# Editing a minibinder against an ASCH domain-containing protein

The target was an ASCH domain-containing protein from the Patescibacteria group.

Target sequence: MKTWTLRFRAVDKKNFDELRSGIKAVETRAATIKYQPIEKGDTLIFVCGKDKFSKTISKKTHFKSIDAMFRKIPYKKIMPDLSSKEEAKKRYYSYPNYKEKIKEFGLLAFELK

Starting binder sequence: SLTQFEKQFIDQVPHSIKVFRENIARIIREGGSDTKENIRKEIKRFKRNLSELKTDFKLDVAAEANGGKSTIPYQ

Co-folded model of the target and the binder:
């Protein structure tokens, strides 16, 4: 069992709060080399500014694409504030370099408990 | 004992090396006319991955020292 720090930008505080409350049940990251060693049973410490909390990973899944992920995980568990899968996909592509990173590496989905 | 960021870095670097070695072995095993170019591309990718790990480590340390503030997206 290992512990990992995952940071949220200040502008992403809403997503951080959704994760803290449990409304957002799944955290995702582009599957870059940085995140690949994180495994089921590890603890994630989430940090936004001075606020922090932790959750334990109940399941880790590597998806080759956003569409493959949304076929298995309801998008509302990841982005509960959005109204459609199409909006959720646009949000991923709005993050810096995420379209390219997802194409190269895919996505990691961390289901939390 | 090591800091949280040092512990992460110590796990991330060997993983990056393992992925690199596995990818090189696969490229050689598959062979073909593009083998040299694919090896060159994988070496470039490996160097980029290590550079990014070093940068992320430095930024995490700096953000912790600066009250959690960061200038780089973590998405």
């Amino acid at each position: 069992m290992k512990t990992w720090t995952l940071r949220f930008r200040a502008v992403d505080k809403k997503n951080f709060d959704e994760l803290r409350s449990g409304i957002k049940a799944v955290e995702t990251r582009a599957a870059t080399i940085k995140y690949q060693p994180i495994e089921k049973g590890d603890t994630l410490i989430f940090v936004c500014g001075k606020d922090k909390f932790s959750k334990t990973i109940s399941k880790k899944t590597h998806f080759k694409s956003i569409d493959a992920m949304f076929r298995k995980i309801p998008y509302k568990k990841i982005m509960p504030d959005l109204s459609s899968k199409e909006e959720a996909k646009k949000r991923y592509y709005s993050y810096p370099n995420y379209k390219e990173k997802i194409k190269e590496f895919g996505l990691l989905a961390f289901e939390l408990k | 004992s090591l800091t949280q960021f040092e512990k992460q870095f110590i796990d991330q670097v060997p993983h990056s090396i393992k992925v690199f070695r596995e990818n090189i072995a696969r490229i050689i095993r598959e062979g073909g006319s593009d083998t040299k170019e694919n090896i060159r591309k994988e070496i470039k990718r490996f160097k980029r991955n290590l550079s990014e790990l070093k940068t992320d480590f430095k930024l995490d340390v700096a953000a912790e020292a600066n009250g959690g503030k960061s200038t780089i997206p973590y998405q």

All structures and binding outcomes here were computed, and none was checked by experiment.

## 1. p.Ser16Ala + p.Asp60Glu

Binder Ser16, in helix 1, grazed target Ile33, and binder Asp60, in helix 2, formed a salt bridge with target Arg7. Against the target, this mutant was predicted to perform better than the starting binder, and it became the parent sequence.

Ala16 and Glu60 kept those contacts, while binder Asp11 gained packing against target Trp4. Alanine's helix preference or glutamate's longer reach may have helped, but the edits were not separated.

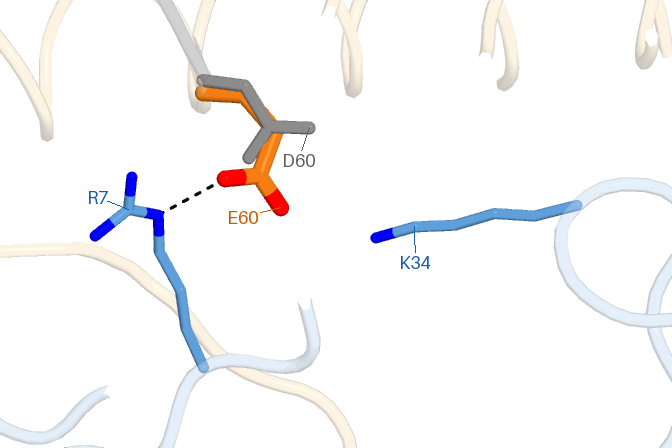
The p.Asp60Glu edit, with the old side chain gray, the new one orange, and target Arg7 and Lys34 blue. The close-ups each come from a single predicted structure, whose polar contacts are dashed; the text counts only contacts that most of the models share.

## 2. p.Gln4Tyr + p.Leu53Val

Binder Gln4, in helix 1, lay against target Thr3 and hydrogen-bonded to its backbone. Binder Leu53, in helix 2, rested on target Ile33 and Lys34. With these edits in place, predicted engagement of the target was far worse than for the parent sequence.

No reliable pose emerged. A lost hydrogen bond or valine's shorter reach could have been responsible.

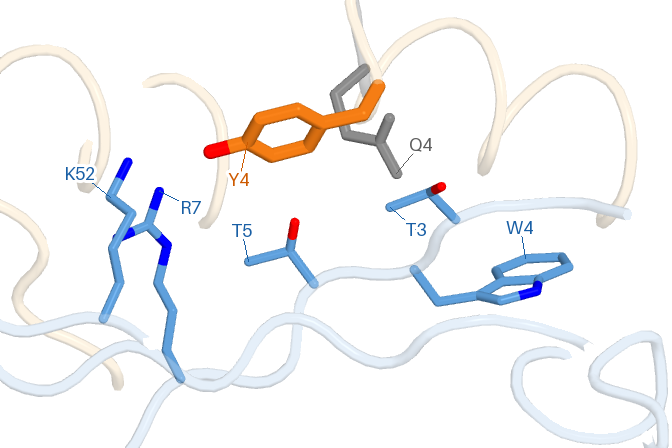
The p.Gln4Tyr edit with target Thr3, Trp4 and Thr5.

## 3. p.Asn49Leu + p.Gly67Ala

Binder Asn49, in helix 2, contacted target Ile33, and Gly67, in the binder's loop, brushed target Gly49 and Lys50. With both edits included, the binder was expected to underperform the parent sequence.

Leu49 reached target Phe105 as well as Ile33, and Ala67 brushed only target Lys50. The added hydrophobic contact did not explain the decline; the loop may have needed glycine's flexibility.

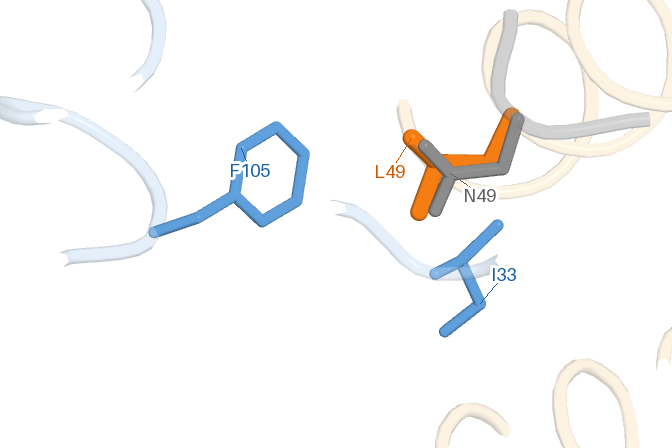
The p.Asn49Leu edit with target Ile33 and Phe105.

## 4. p.Phe5Tyr

Binder Phe5, in helix 1, packed against target Thr5. Applied to this binder, the edit yielded tighter predicted binding and was carried forward.

Tyr5 kept the packing and hydrogen-bonded to target Arg7, so its hydroxyl probably supplied a useful polar partner. Elsewhere, binder Gln8, Ala16 and Tyr74 gained contacts with target Thr5, Ile33 and Arg9, respectively, while binder Ala63 left target Arg7.

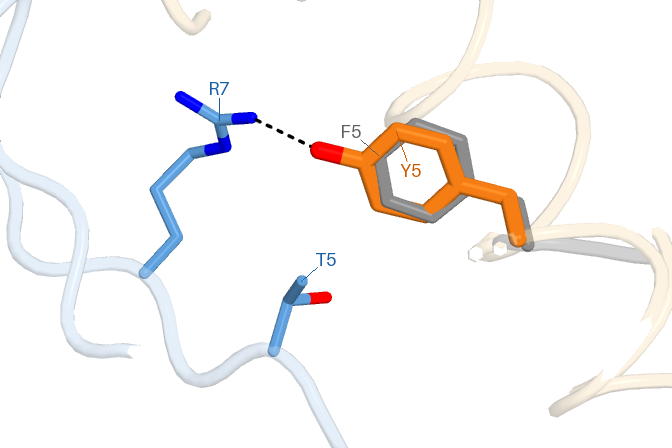
The p.Phe5Tyr edit with target Thr5 and Arg7.

## 5. p.Gln8Asn + p.Asp56Ser

Binder Gln8, in helix 1, touched target Trp4 and hydrogen-bonded to Thr5. Binder Asp56, in helix 2, packed and formed a salt bridge with target Lys34. According to the prediction, the edits made the binder better at holding the target, and both entered the parent sequence.

Asn8 stayed against target Trp4 and hydrogen-bonded to the backbone of Thr3 and Thr5, suggesting that the shorter amide suited this strand. Ser56 hydrogen-bonded to target Lys34, which gained a salt bridge with binder Glu60. Neither edit was tested alone.

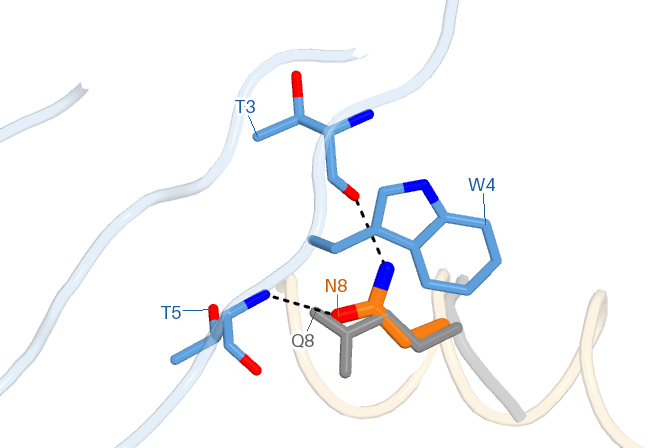
The p.Gln8Asn edit with target Thr3, Trp4 and Thr5.

## 6. p.Ala16Gln + p.Gln75Ser

Binder Ala16 sat against target Ile33, and the binder's terminal Gln75 skimmed target Arg29 and Tyr98. Against the target, the mutant performed far worse in the prediction than the parent sequence.

Its placement was uncertain. Glutamine may have been too large for the space beside target Ile33.

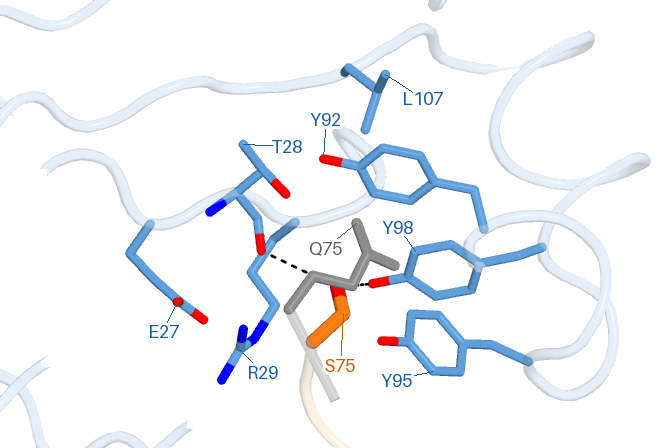
The p.Gln75Ser edit with target Arg29, Tyr95 and Tyr98.

## 7. p.Asn8Trp + p.Ser56Asp

Binder Asn8 contacted the target strand from Thr3 to Thr5, and binder Ser56 hydrogen-bonded to target Lys34. With this pair in place, modelled engagement was far poorer than for the parent sequence.

No dependable complex was obtained. Aspartate had been accommodated at position 56 before, so the likelier cause was tryptophan, which added bulk and removed the amide that bonded to the strand.

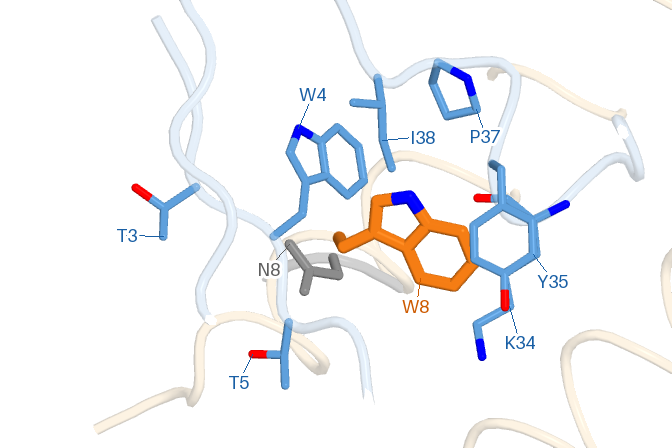
The p.Asn8Trp edit, with the mutant laid onto the earlier pose, and target Thr3, Trp4, Thr5 and Lys34.

## 8. p.Arg48Tyr + p.Ile72Lys

Binder Arg48, in helix 2, formed a salt bridge with target Glu104, and Ile72, in the binder's loop, grazed target Arg7 and Arg9. Carrying these edits, the binder was predicted to fall short of the parent sequence.

Tyr48 traded the salt bridge for packing against target Phe105, and Lys72 found no stable partner. Binder Glu60 and Glu64 lost their bridges to target Lys34 and Lys52, respectively. These losses may have outweighed gains elsewhere, including a bridge from binder Glu52 to target Lys101.

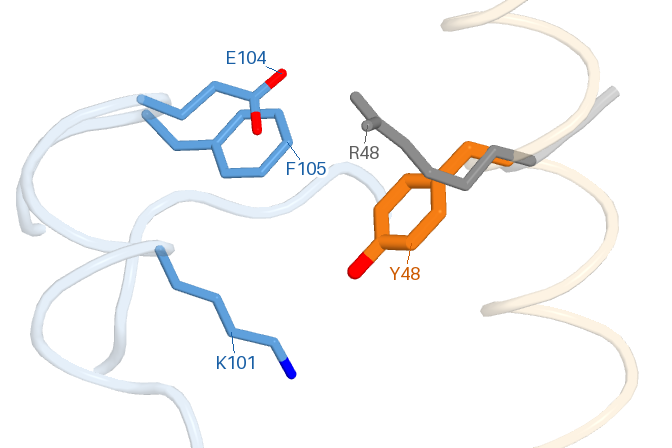
The p.Arg48Tyr edit with target Lys101, Glu104 and Phe105.

## 9. p.Glu60Tyr

Binder Glu60 lay against target Arg7 and formed salt bridges with it and Lys34. This edit yielded a far looser predicted binder than the parent sequence.

The mutant could not be placed with confidence. A bulky, neutral ring was probably a poor substitute for a carboxylate between positive side chains.

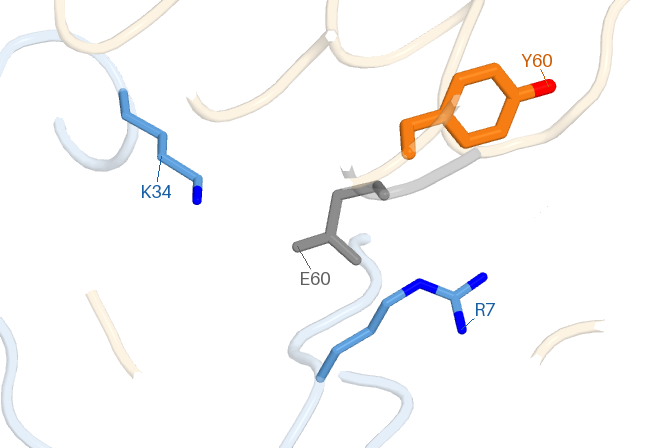
The p.Glu60Tyr edit with target Arg7 and Lys34.

## 10. p.Glu52Asp + p.Gln75Ser

Binder Glu52, in helix 2, had no lasting target contact, and binder Gln75 only skimmed target Arg29 and Tyr98. According to the prediction, the edits left the binder about as good at holding the target, and they were not kept.

Asp52 remained unengaged and Ser75 grazed target Tyr35, suggesting that both positions were peripheral. Binder Glu60 lost contact with target Arg7, and the contacts did not explain why that cost so little.

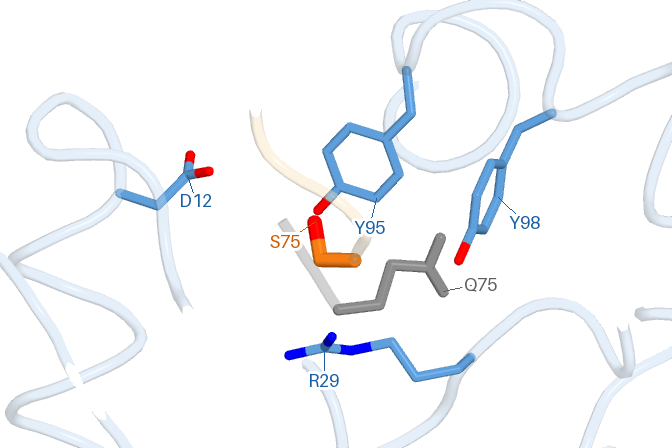
The p.Gln75Ser edit, with the old binder laid onto the new pose, and target Asp12, Arg29, Tyr95 and Tyr98.

## 11. p.Gln12Glu + p.Glu60Lys

Binder Gln12, in helix 1, touched target Trp4 and hydrogen-bonded to the Lys34 backbone. Binder Glu60 paired with target Arg7 and Lys34. Against the target, the mutant was computed to perform far worse than the parent sequence.

No trustworthy pose resulted. Lys60 probably repelled the target's basic residues, and Glu12 lacked glutamine's side-chain hydrogen-bond donor. Either could have contributed.

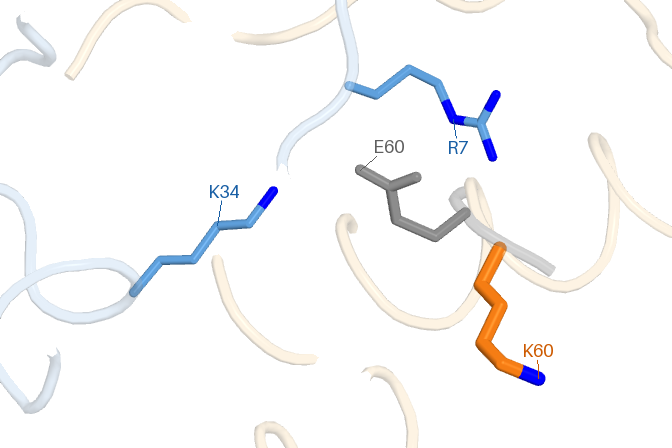
The p.Glu60Lys edit, with the mutant laid onto the earlier pose, and target Arg7 and Lys34.

## 12. p.Gly68Gln

Gly68, in the binder's loop, lightly touched target Arg7 and Gly49. With the edit in place, the target was predicted to be engaged less well than by the parent sequence.

Gln68 still grazed target Arg7, and binder Lys69 gained contact with target Ala10. These changes offered no clear explanation, though the loop may have favored a backbone shape easier for glycine.

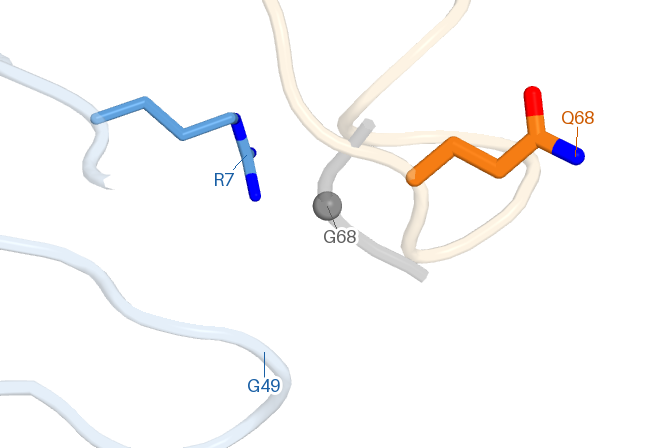
The p.Gly68Gln edit with target Arg7 and Gly49.

## 13. p.Asp11Ile + p.Glu60Leu

Binder Asp11, in helix 1, packed against target Lys2 and Trp4 and formed a salt bridge with the lysine. Binder Glu60 bridged target Arg7 and Lys34. With these edits included, the binder was expected to underperform the parent sequence by a wide margin.

Ile11 and Leu60 preserved packing without the salt bridges. The pose shifted, and binder Glu64 lost its bridges to target Arg7 and Lys52. Hydrophobic contact apparently could not replace charge pairing here.

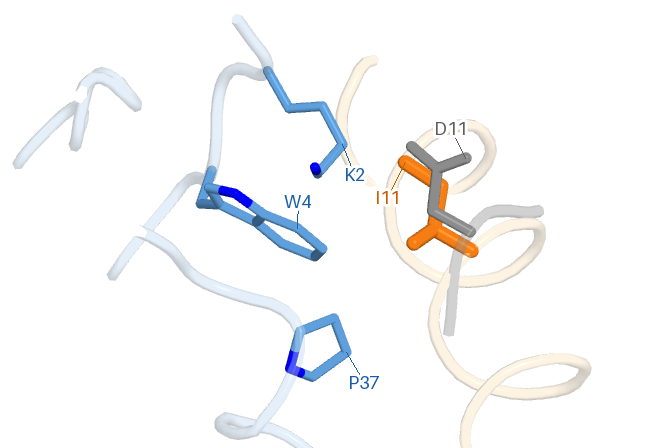
The p.Asp11Ile edit with target Lys2, Trp4 and Pro37.

## 14. p.Glu52Asp

Binder Glu52 had no consistent partner on the target. Applied alone, the edit yielded a binder predicted to be roughly equivalent to the parent sequence, which was retained.

Asp52 had no partner either, which probably explained why shortening the side chain mattered little.

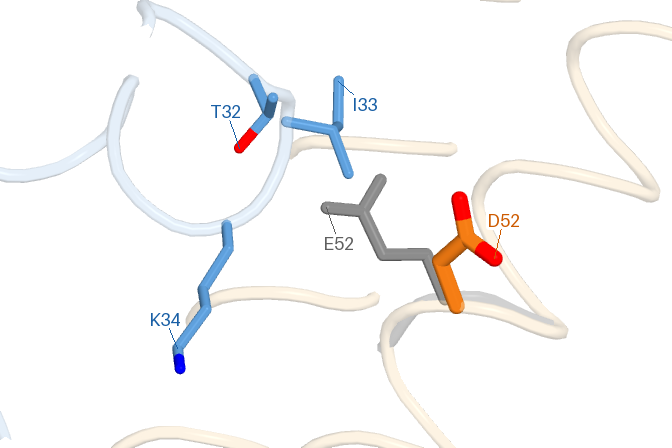
The p.Glu52Asp edit with target Thr32, Ile33 and Lys34.

## 15. p.Tyr5Arg + p.Glu64Asp

Binder Tyr5 rested on target Thr5 and hydrogen-bonded to Arg7. Binder Glu64, in helix 2, formed salt bridges with target Arg7 and Lys52. According to the prediction, the edits made the binder worse at holding the target.

Arg5 put a positive charge close to target Arg7, and Asp64 bridged to that arginine but no longer to target Lys52. Repulsion and reduced reach were both plausible causes.

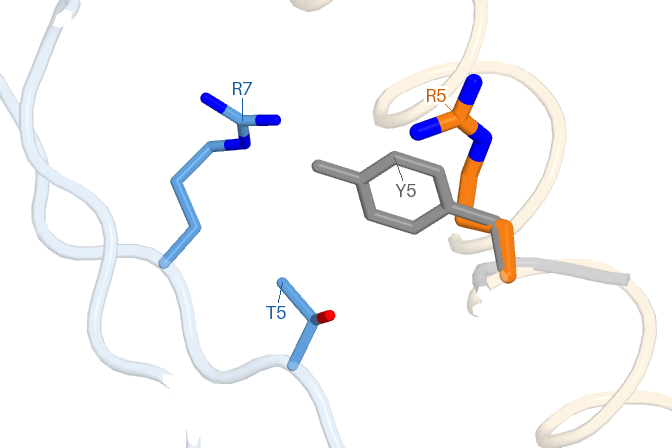
The p.Tyr5Arg edit with target Thr5 and Arg7.

## 16. p.Leu53Ile

Binder Leu53 packed against target Ile33 and Lys34. Against the target, the mutant was predicted to perform worse than the parent sequence.

Ile53 contacted only target Lys34. Binder Ala16 also lost its packing with target Ile33, and binder Glu60 its bridge to target Lys34. Branching nearer the backbone probably spoiled the fit despite similar hydrophobicity.

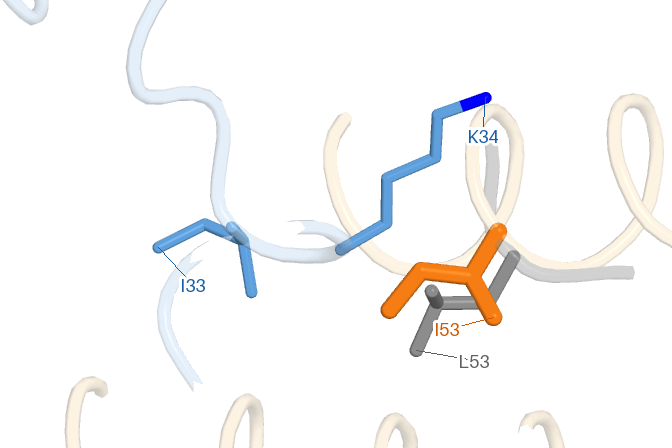
The p.Leu53Ile edit with target Ile33 and Lys34.

## 17. p.Ser56Asp + p.Ile72Met

Binder Ser56 touched and hydrogen-bonded to target Lys34, and binder Ile72 brushed target Arg7 and Arg9. With both edits in place, modelled engagement about matched that of the parent sequence, and neither was kept.

Asp56 formed a salt bridge with target Lys34, while Met72 made no persistent contact. This tolerance suggested, without isolating it, that position 8 had driven the outcomes of mutants 5 and 7.

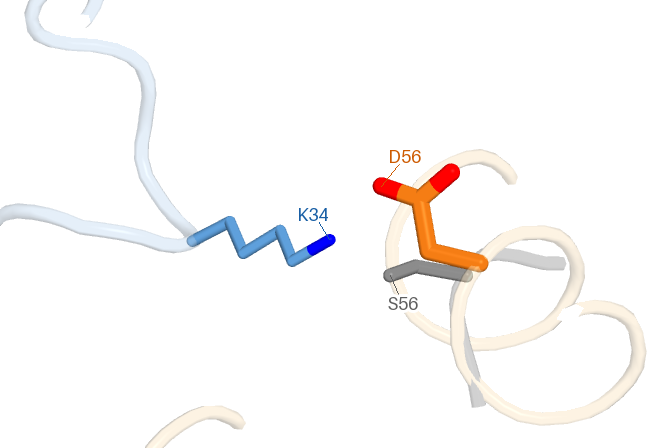
The p.Ser56Asp edit with target Lys34.

## 18. p.Glu60Val

Binder Glu60 paired its charge with target Arg7 and Lys34. As long as this edit was included, the binder was expected to fall far behind the parent sequence.

Val60 made no sustained target contact, and binder Glu64 lost its bridge to target Lys52. As with the other non-acidic replacements at position 60, losing the negative charge was the likely cause.

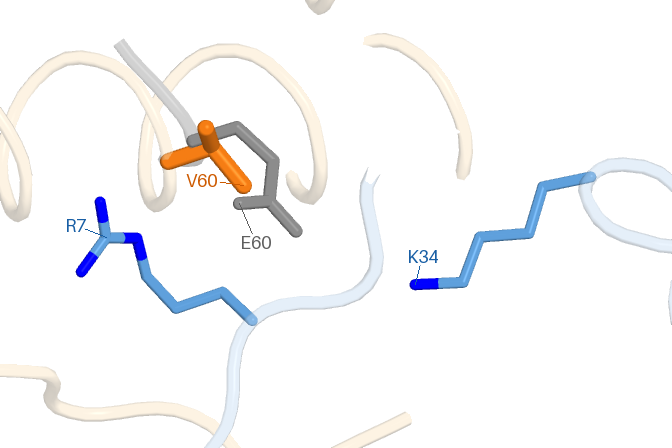
The p.Glu60Val edit with target Arg7 and Lys34.

## The final design and what the predictions favored

The best design was mutant 5, carrying p.Phe5Tyr + p.Gln8Asn + p.Ser16Ala + p.Asp56Ser + p.Asp60Glu. It was predicted to bind far better than the starting binder, with a confidently modelled interface.

Final sequence: SLTQYEKNFIDQVPHAIKVFRENIARIIREGGSDTKENIRKEIKRFKRNLSELKTSFKLEVAAEANGGKSTIPYQ

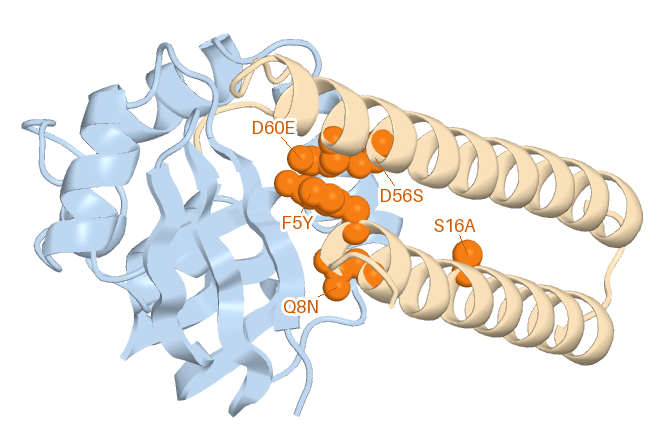
The final complex, with the target pale blue, the binder pale orange, and side chains that differ from the start as orange spheres.

Along the target strand around Trp4, the predictions favored compact hydrogen-bonding amides at binder positions 4 and 8 and tyrosine at 5. Acidic binder residues matched the surrounding positive charges: Asp11 for target Lys2, Glu64 for target Arg7 and Lys52, and, best supported, Glu60 for target Arg7 and Lys34.

Around target Ile33, they favored a small residue at binder position 16 and leucine at 53, alongside Asn49 and the unedited His15 and Val19. Binder Gln12 held the target's Lys34 backbone, and binder Arg48 paired with target Glu104, though neither was edited alone. Binder positions 52, 56, 72 and 75 tolerated modest changes.

The predictions disfavored non-acidic residues at binder position 60, beta-branching at 53 and glutamine in place of Gly68. Paired edits also argued, less directly, against bulk at 4, 8 or 16 and a positive charge at 5.